User: Which surface of the target does this binder cover?

Advisor: It covers a stretch of β-sheet and the neighbouring helix around a tryptophan, on an inositol monophosphatase family protein from Oceanobacillus. All structures and outcomes here are model predictions, untested by experiment.

User: The target sequence is MGNRSNFDGTTNYVHVLPGYTISVALYCKGEAAYGIIYDLVAKELFVAERGKGAKLNGEAMCVSEHRYLSESLVSTGLPADNTSARYHGLEDYVKITPVTRDIRILGSADLQYAYVAAGRLDAVWIWGVNIWDIAGGRLIVEEAGGSVYQLDGSEVRFEFPHFTCTNGKIDKEWKAIFTSIHGF

The starting 68-residue minibinder is SPPERYIIELLVTTPKATILGKVDLMVRSKEELKEKIREGQKKRPEAGGEIAKELNLIFNAFLDYVDQ

Computed backbone of the complex, before any changes:
């Protein structure tokens, strides 16, 4: 089946790429207590419990140590059903490319967040994600020592579903780029 | 038959917790889908007894959803 992502398959499946996951987020009294992302292809289990750090396959993991955008590997996703968010992502891509080491698009928001927590990516930005796409990944990134906030630099709020997560060390430059592109 | 993408997004509420769960898998049958969900259930990390209970609730909810 070779088709667009709006048929009965996804882009990753059509091209036999990884990115298939099970994720869980547990909330107690409105706060995230536990988060899981399981990559069934790579057999990688990303886990966090509030206050207890983050683990990959039972071993402690943490975000990367890069402090400058020029050293940074970053990633994004382009939402299929939101043309405005898709155009913002493309606009960002053009402006972010020359100031970072490189950009990736891995096809799974959950997996990209998990990769920031594991130090494999330095930041992820995505316009237009739903709550299931961020719920588990947020705690995992935060417990790994990273930061999660809106693309406008403010605290996460669900009515503005445009998020970034980072290694917590590049944020001054990172926020400045989005301010420059979008006038935040 | 060709594989298909299954996306399952569930919310389970208990007196103590709200649980958001998502399955996003490419499989050839409902049987394979259930096998992969059970694999995730067995892989769950060591956690306190109450967290382990709530993790089992969402995984069992996935399995029940597939059987509908």
């Amino acid at each position: 089946m070779g088709n667009r992502s709006n048929f009965d398959g996804t882009t990753n499946y059509v091209h036999v790429l990884p990115g298939y996951t099970i994720s869980v987020a547990l909330y107690c009294k409105g706060e995230a207590a536990y988060g899981i992302i399981y990559d069934l292809v790579a057999k990688e289990l990303f886990v966090a419990e509030r206050g207890k750090g983050a683990k990959l396959n039972g071993e402690a993991m943490c975000v990367s140590e890069h402090r400058y955008l020029s050293e940074s590997l970053v990633s994004t996703g382009l939402p299929a059903d939101n043309t405005s968010a898709r155009y913002h992502g493309l606009e960002d891509y053009v402006k972010i490319t020359p100031v970072t080491r490189d950009i990736r698009i891995l096809g799974s928001a959950d997996l990209q967040y998990a990769y920031v927590a594991a130090g494999r990516l330095d930041a992820v930005w995505i316009w237009g994600v739903n709550i299931w796409d961020i719920a588990g990944g947020r705690l995992i990134v935060e417990e790994a020592g990273g930061s999660v906030y809106q693309l406008d630099g403010s605290e996460v709020r669900f009515e503005f579903p445009h998020f970034t997560c980072t290694n917590g060390k590049i944020d001054k430059e990172w926020k400045a780029i989005f301010t420059s592109i979008h006038g935040f | 038959s060709p594989p298909e993408r299954y996306i399952i997004e569930l919310l389970v509420t208990t007196p103590k917790a709200t649980i958001l769960g998502k399955v996003d898998l490419m499989v050839r049958s409902k049987e394979e889908l259930k096998e992969k969900i059970r694999e995730g259930q067995k892989k769950r990390p060591e956690a306190g007894g109450e967290i382990a209970k709530e993790l089992n609730l969402i995984f069992n909810a996935f399995l029940d959803y597939v059987d509908q």

Binder Lys36, in the first helix, touches target Leu40 near target Lys43. Is binding gained or reduced with K36F?

Advisor: Neither; predicted binding is unchanged. Phenylalanine keeps the Leu40 contact, and removing the like-charge pairing brings no evident benefit. The starting design remains the current lead.

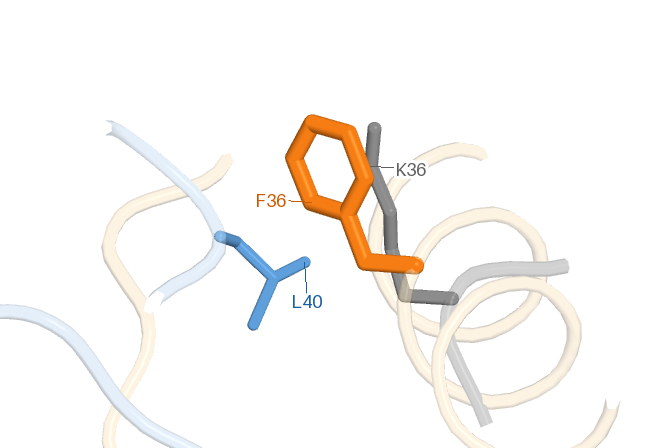
K36F beside target Leu40, with the old side chain gray, the new one orange and target residues blue. Only one of the repeated predictions is pictured each time, with dashes for its possible hydrogen bonds; the description keeps to bonds found in a majority of the models.

User: Binder Ala17, in the second strand, grazes target Leu26, Tyr27 and Cys28. What would you expect from A17P?

Advisor: Expect much weaker binding, with no reliable placement on the target. Proline lacks a backbone NH and probably distorts the strand that pairs with the target's sheet.

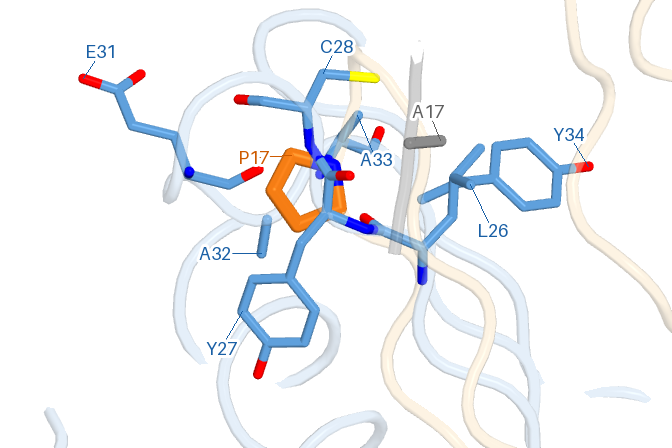
A17P overlaid on the earlier pose, near target Leu26, Tyr27 and Cys28.

User: Binder Leu25 contacts target Tyr20 and Leu40, Met26 contacts Tyr13 and Tyr20, and Glu39 bonds to Tyr38 and Lys43. Do L25K, M26Y and E39F make a weaker binder?

Advisor: Yes, far weaker in the prediction, with no dependable complex. Putting charge on a greasy patch and losing a salt bridge could both hurt, but the changes aren't separated.

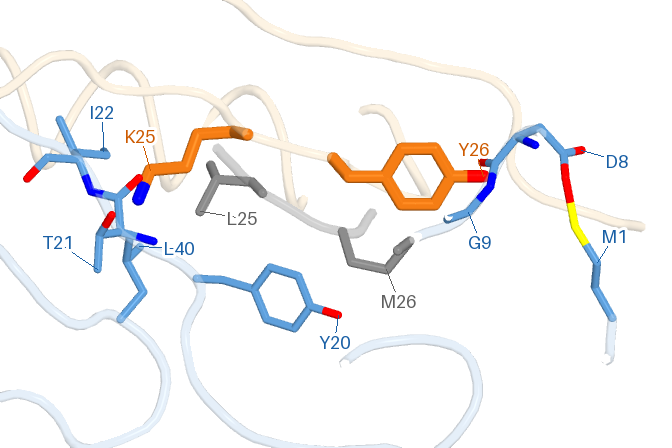
M26Y and L25K overlaid on the earlier pose, near target Tyr20, Thr21 and Leu40.

User: Binder Leu20 touches target Ile131, Trp132 and Ala135, Lys22 forms a salt bridge with Asp133, and binder Lys43 touches Tyr38. Is binding gained or reduced with L20I, K22H and K43I?

Advisor: Reduced, as modelled. Ile20 trades target Ile131 for Tyr27, Ile43 adds Leu45, and His22 loses the salt bridge. Binder Glu9 shifts its hydrogen bond from Asn130 to Trp132, while Leu10 loses its own to Trp132. The disturbed polar network may outweigh the added packing.

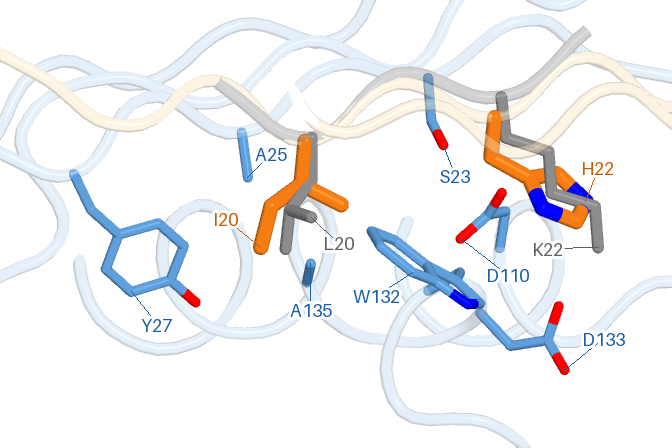
L20I and K22H near target Tyr27, Trp132, Asp133 and Ala135.

User: Binder Pro45, in the first helix, rests against target Tyr34, Ile36 and Val47. What would P45I do?

Advisor: Expect much weaker binding; no convincing pose emerges. Isoleucine's branching next to the backbone may fit poorly here, though that is only an inference.

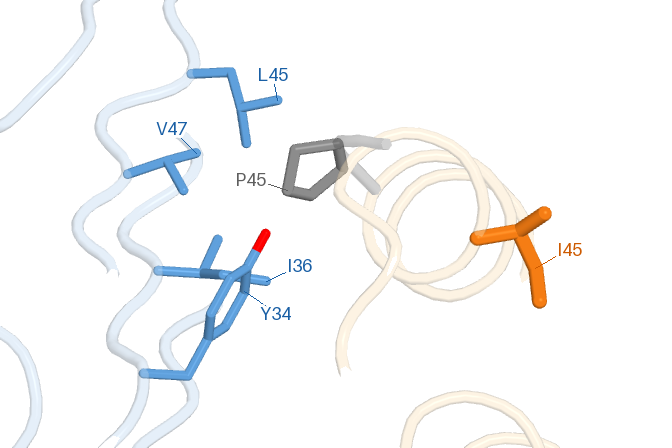
P45I overlaid on the earlier pose, near target Tyr34, Ile36 and Val47.

User: Binder Ala17 grazes target Leu26, Leu20 lies against Trp132, and Gly21 skims Ser23 and Val24. Do A17L, L20E and G21F weaken binding?

Advisor: Yes, predicted binding falls sharply, with no trustworthy pose. Glutamate would bring charge into a hydrophobic site, and the larger side chains may crowd the strand pairing.

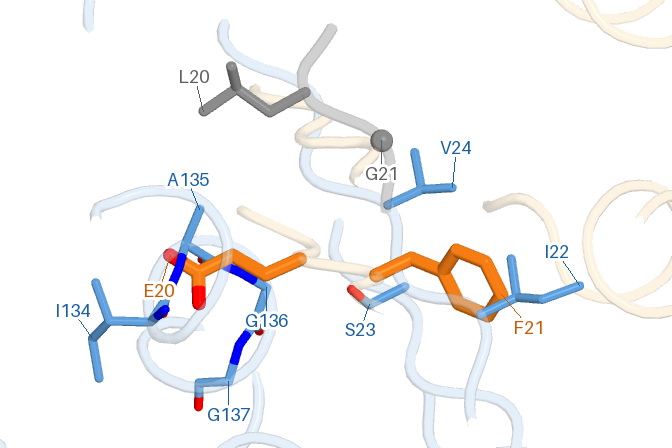
L20E and G21F overlaid on the earlier pose, near target Ser23, Val24 and Ala135.

User: Binder Leu10, Thr18 and Asp24 make backbone hydrogen bonds to target Trp132, Tyr27 and Thr21, respectively. Is binding gained or reduced with L10M, T18W and D24T?

Advisor: Greatly reduced in the model, which cannot place this mutant reliably. Backbone bonds need no particular side chain, so the contacts don't explain it.

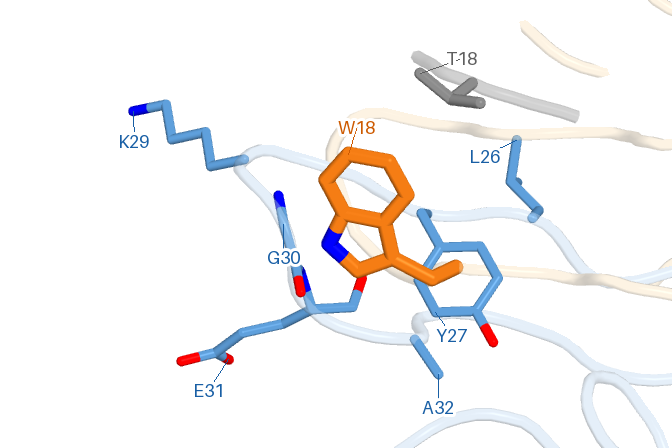
T18W overlaid on the earlier pose, near target Leu26, Tyr27 and Lys29.

User: Binder Ile19 touches target Leu26, Gly21 skims Val24, and Leu57 has no consistent contact. What about I19T, G21M and L57F?

Advisor: Expect far weaker binding, without a credible complex. Threonine offers less hydrophobic surface and methionine may need more room than glycine leaves, but neither is isolated.

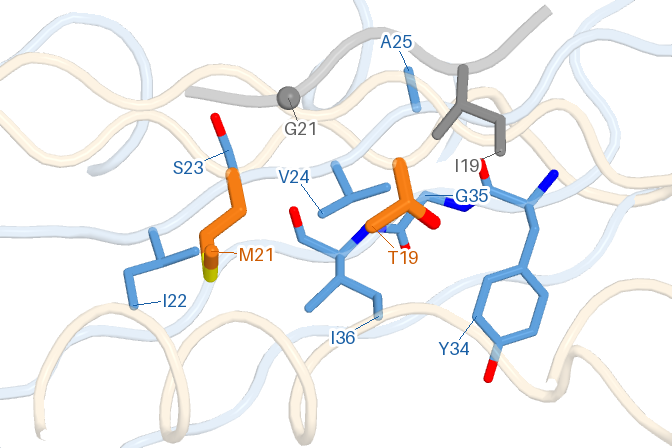
I19T and G21M overlaid on the earlier pose, near target Ser23, Val24 and Tyr34.

User: Binder Glu9 hydrogen-bonds to target Asn130 and touches Trp132, Gly21 skims Val24, and Gly40 grazes Ile22 and Tyr38. Do E9W, G21Y and G40W give a weaker binder?

Advisor: Yes, a much weaker one is predicted, in a different pose. Trp9 now pairs with target Ala25 and touches Tyr27, Ile131 and Trp132, while Tyr21 and Trp40 find no consistent partner. The rings may not fit the original arrangement.

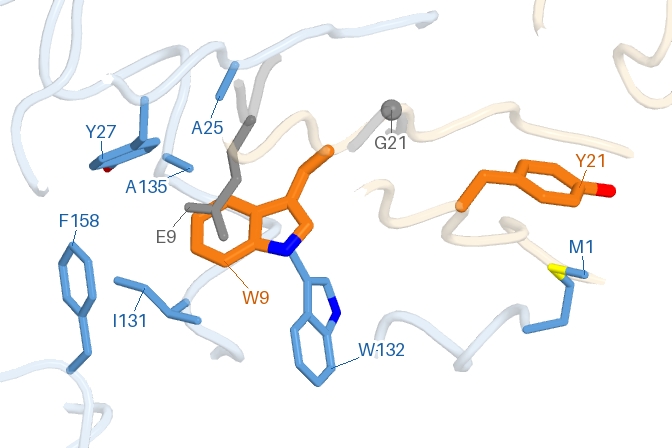
E9W and G21Y, with the old binder overlaid on the new pose, near target Ala25, Tyr27 and Trp132.

User: Binder Ile51, in a loop, contacts target Leu26 and Tyr34. Is binding gained or reduced with I51V?

Advisor: Neither, by prediction. Valine keeps both contacts, although binder Leu55 loses Tyr34. A slightly smaller hydrophobic residue seems sufficient, but the current lead stays.

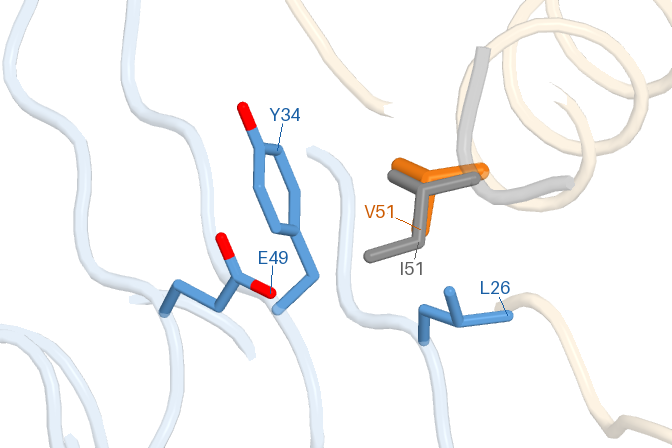
I51V near target Leu26, Tyr34 and Glu49.

User: Binder Ile7 and Gly48 have no regular contacts, and binder Lys43 touches target Tyr38. What would you expect from I7K, K43V and G48N?

Advisor: Expect stronger binding, probably; this mutant becomes the current lead. Val43 keeps Tyr38, Lys7 just reaches target Asp133, and Asn48 grazes Glu49. Binder Lys22 also gains a salt bridge with Asp110. Better charge matching may help, but no single change can take the credit.

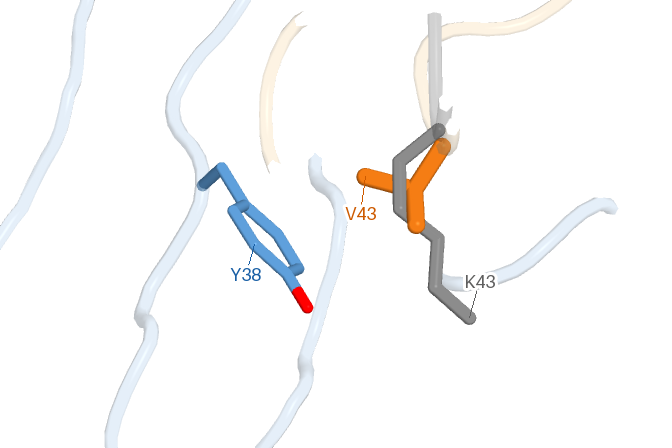
K43V beside target Tyr38.

User: Binder Lys16, in a loop, brushes target Tyr27 and Cys28. Does K16D weaken the current lead?

Advisor: Not weaker, just equivalent in the model, so it isn't kept. Asp16 also brushes target Lys29, while binder Leu20 gains Ala135 and Ile19 loses Leu26. Charge seems to matter little at this edge.

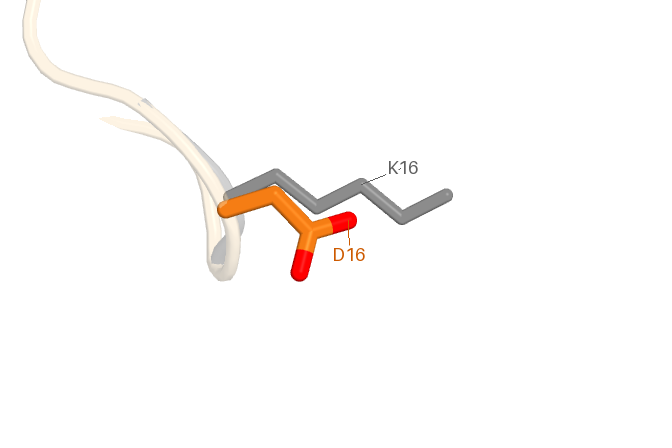
K16D, with no target residue close enough to be drawn.

User: Binder Glu9 and Leu10 hydrogen-bond to target Asn130 and Trp132, and Ile37 grazes Ile22. Is binding gained or reduced with E9F, L10E and I37A?

Advisor: Sharply reduced, the model suggests, with no reliable pose. Phenylalanine cannot make glutamate's side-chain hydrogen bonds, and replacing leucine and isoleucine might loosen the binder's fold.

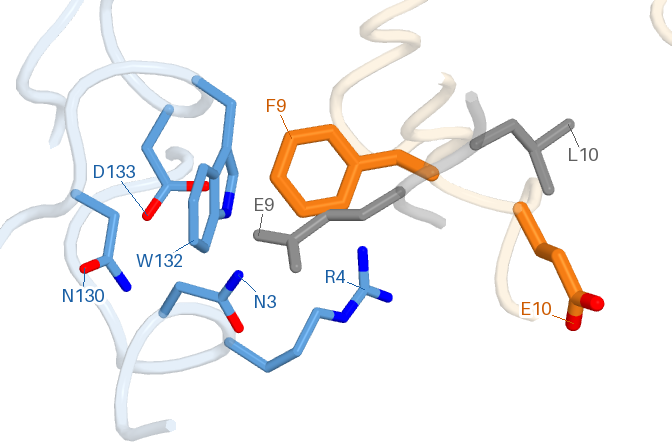
E9F and L10E near target Asn130, Trp132 and Asp133.

User: In the current lead, binder Pro3 has no stable contact, Thr18 pairs with target Tyr27, and Pro45 touches Leu45 and Val47. What about P3V, T18M and P45M?

Advisor: Expect roughly unchanged binding, so the current lead stays. Met18 keeps the backbone bond and adds packing against Tyr27, and binder Glu39 gains Leu40. Val3 and Met45 have no lasting contacts. Gains and losses may cancel, and proline is evidently dispensable at 45 in this setting.

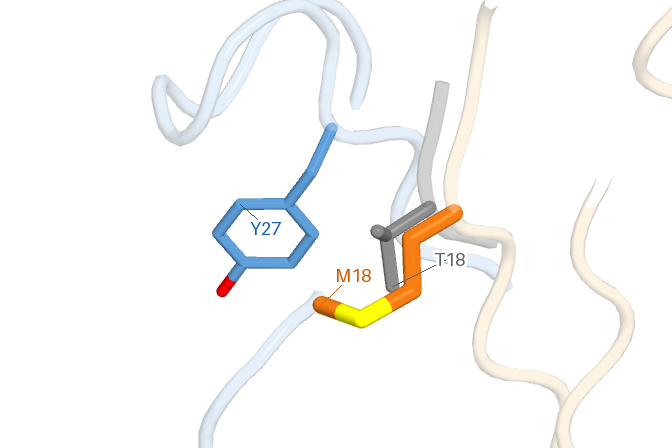
T18M beside target Tyr27.

User: Does P3L alone, at that same uninvolved binder position, weaken binding?

Advisor: No, it is predicted to be equivalent and isn't kept. Leucine also makes no regular contact, which probably explains the indifference.

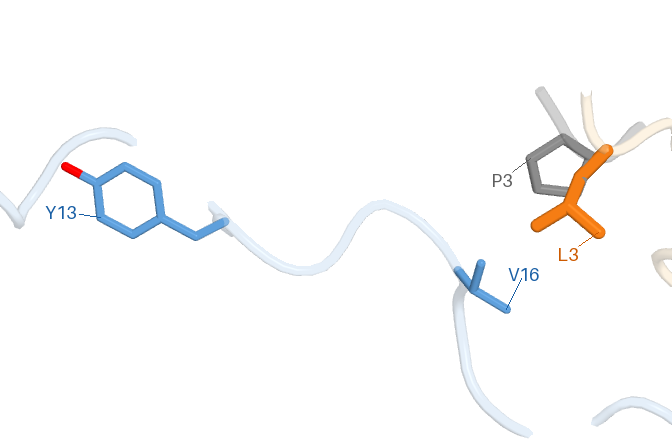
P3L near target Tyr13 and Val16.

User: Binder Ile19 touches target Leu26, Val23 touches Ile22, and Gly40 grazes Ile22 and Tyr38. Is binding gained or reduced with I19M, V23F and G40D?

Advisor: Greatly reduced, as computed. Met19 and Phe23 keep their partners, but Asp40 presses against Ile22 and Tyr38, and binder Glu39 loses its hydrogen bond and packing with Tyr38. A charge forced against that hydrophobic surface is one plausible cause.

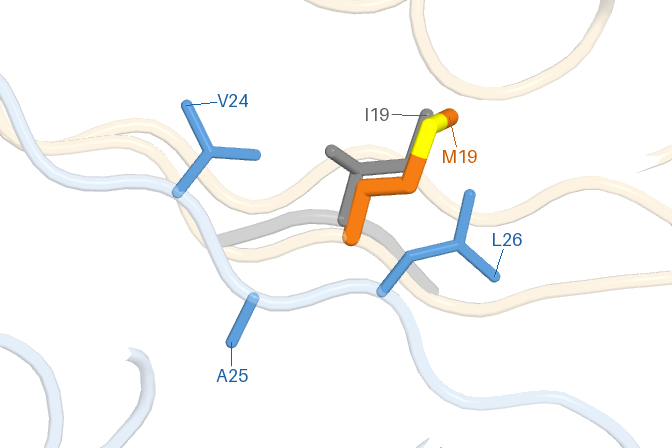
I19M near target Val24, Ala25 and Leu26.

User: Binder Arg44, in the first helix, only brushes target Ile36 and Leu45. What would you expect from R44F?

Advisor: Expect stronger binding, probably, and this change is kept. Phe44 nestles against target Ile22, Val24, Ile36, Tyr38 and Leu45, likely filling a hydrophobic hollow that suits arginine poorly. Binder Arg5 gains a hydrogen bond to Gly107, Ala17 engages Leu26 and Asn48 engages Ile36, while Ile19 and Pro45 lose contacts.

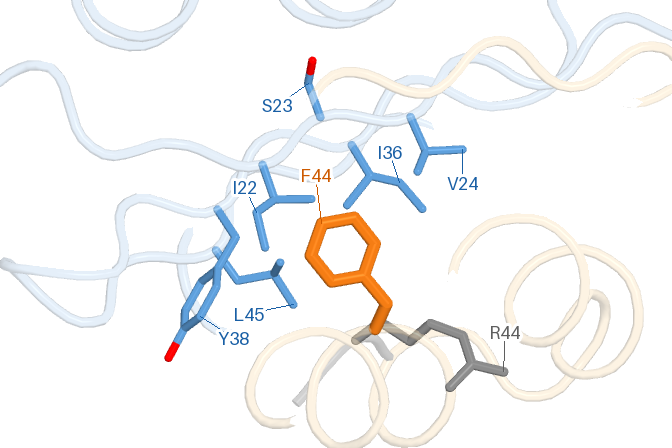
R44F among target Ile22, Val24, Ile36, Tyr38 and Leu45.

User: Which design comes out best overall?

Advisor: The one carrying I7K, K43V, R44F and G48N, predicted to bind far better than the start, with a confidently modelled interface.

Its sequence is SPPERYKIELLVTTPKATILGKVDLMVRSKEELKEKIREGQKVFPEANGEIAKELNLIFNAFLDYVDQ

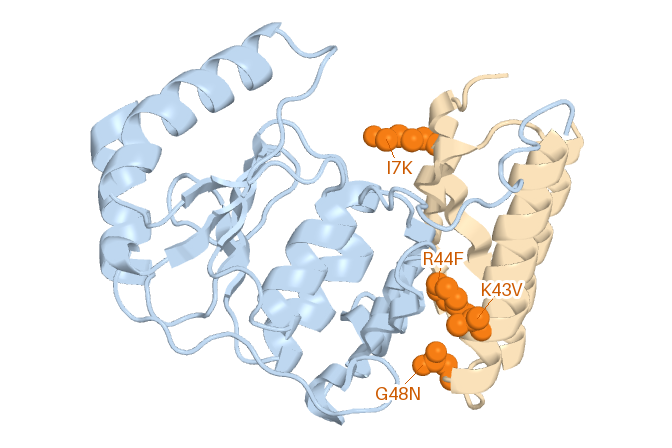
The whole final complex, with the target pale blue, the binder pale orange and side chains that differ from the start as orange spheres.

User: What does this target want from a binder?

Advisor: The predictions favor a strand whose positions 18, 20, 22 and 24 pair with the backbone of target Tyr27, Ala25, Ser23 and Thr21. They favor phenylalanine at binder position 44, the only improvement traced to a single change. The best design also has hydrophobic residues at 20 against Trp132, at 25 and 26 against Tyr20, and at 43, 51, 55 and 59 over the sheet. Its polar anchors are Lys22 to target Asp110 and Asp133, Glu9 to Asn130, and Glu39 to Tyr38 and Lys43.

Binder positions 3, 16 and 36 accept the replacements tried. The predictions argue against proline at 17 and isoleucine at 45. Less certainly, since these came in combinations, they argue against enlarging Gly21 or Gly40, putting charge at 20 or 25, and giving up the polar anchors.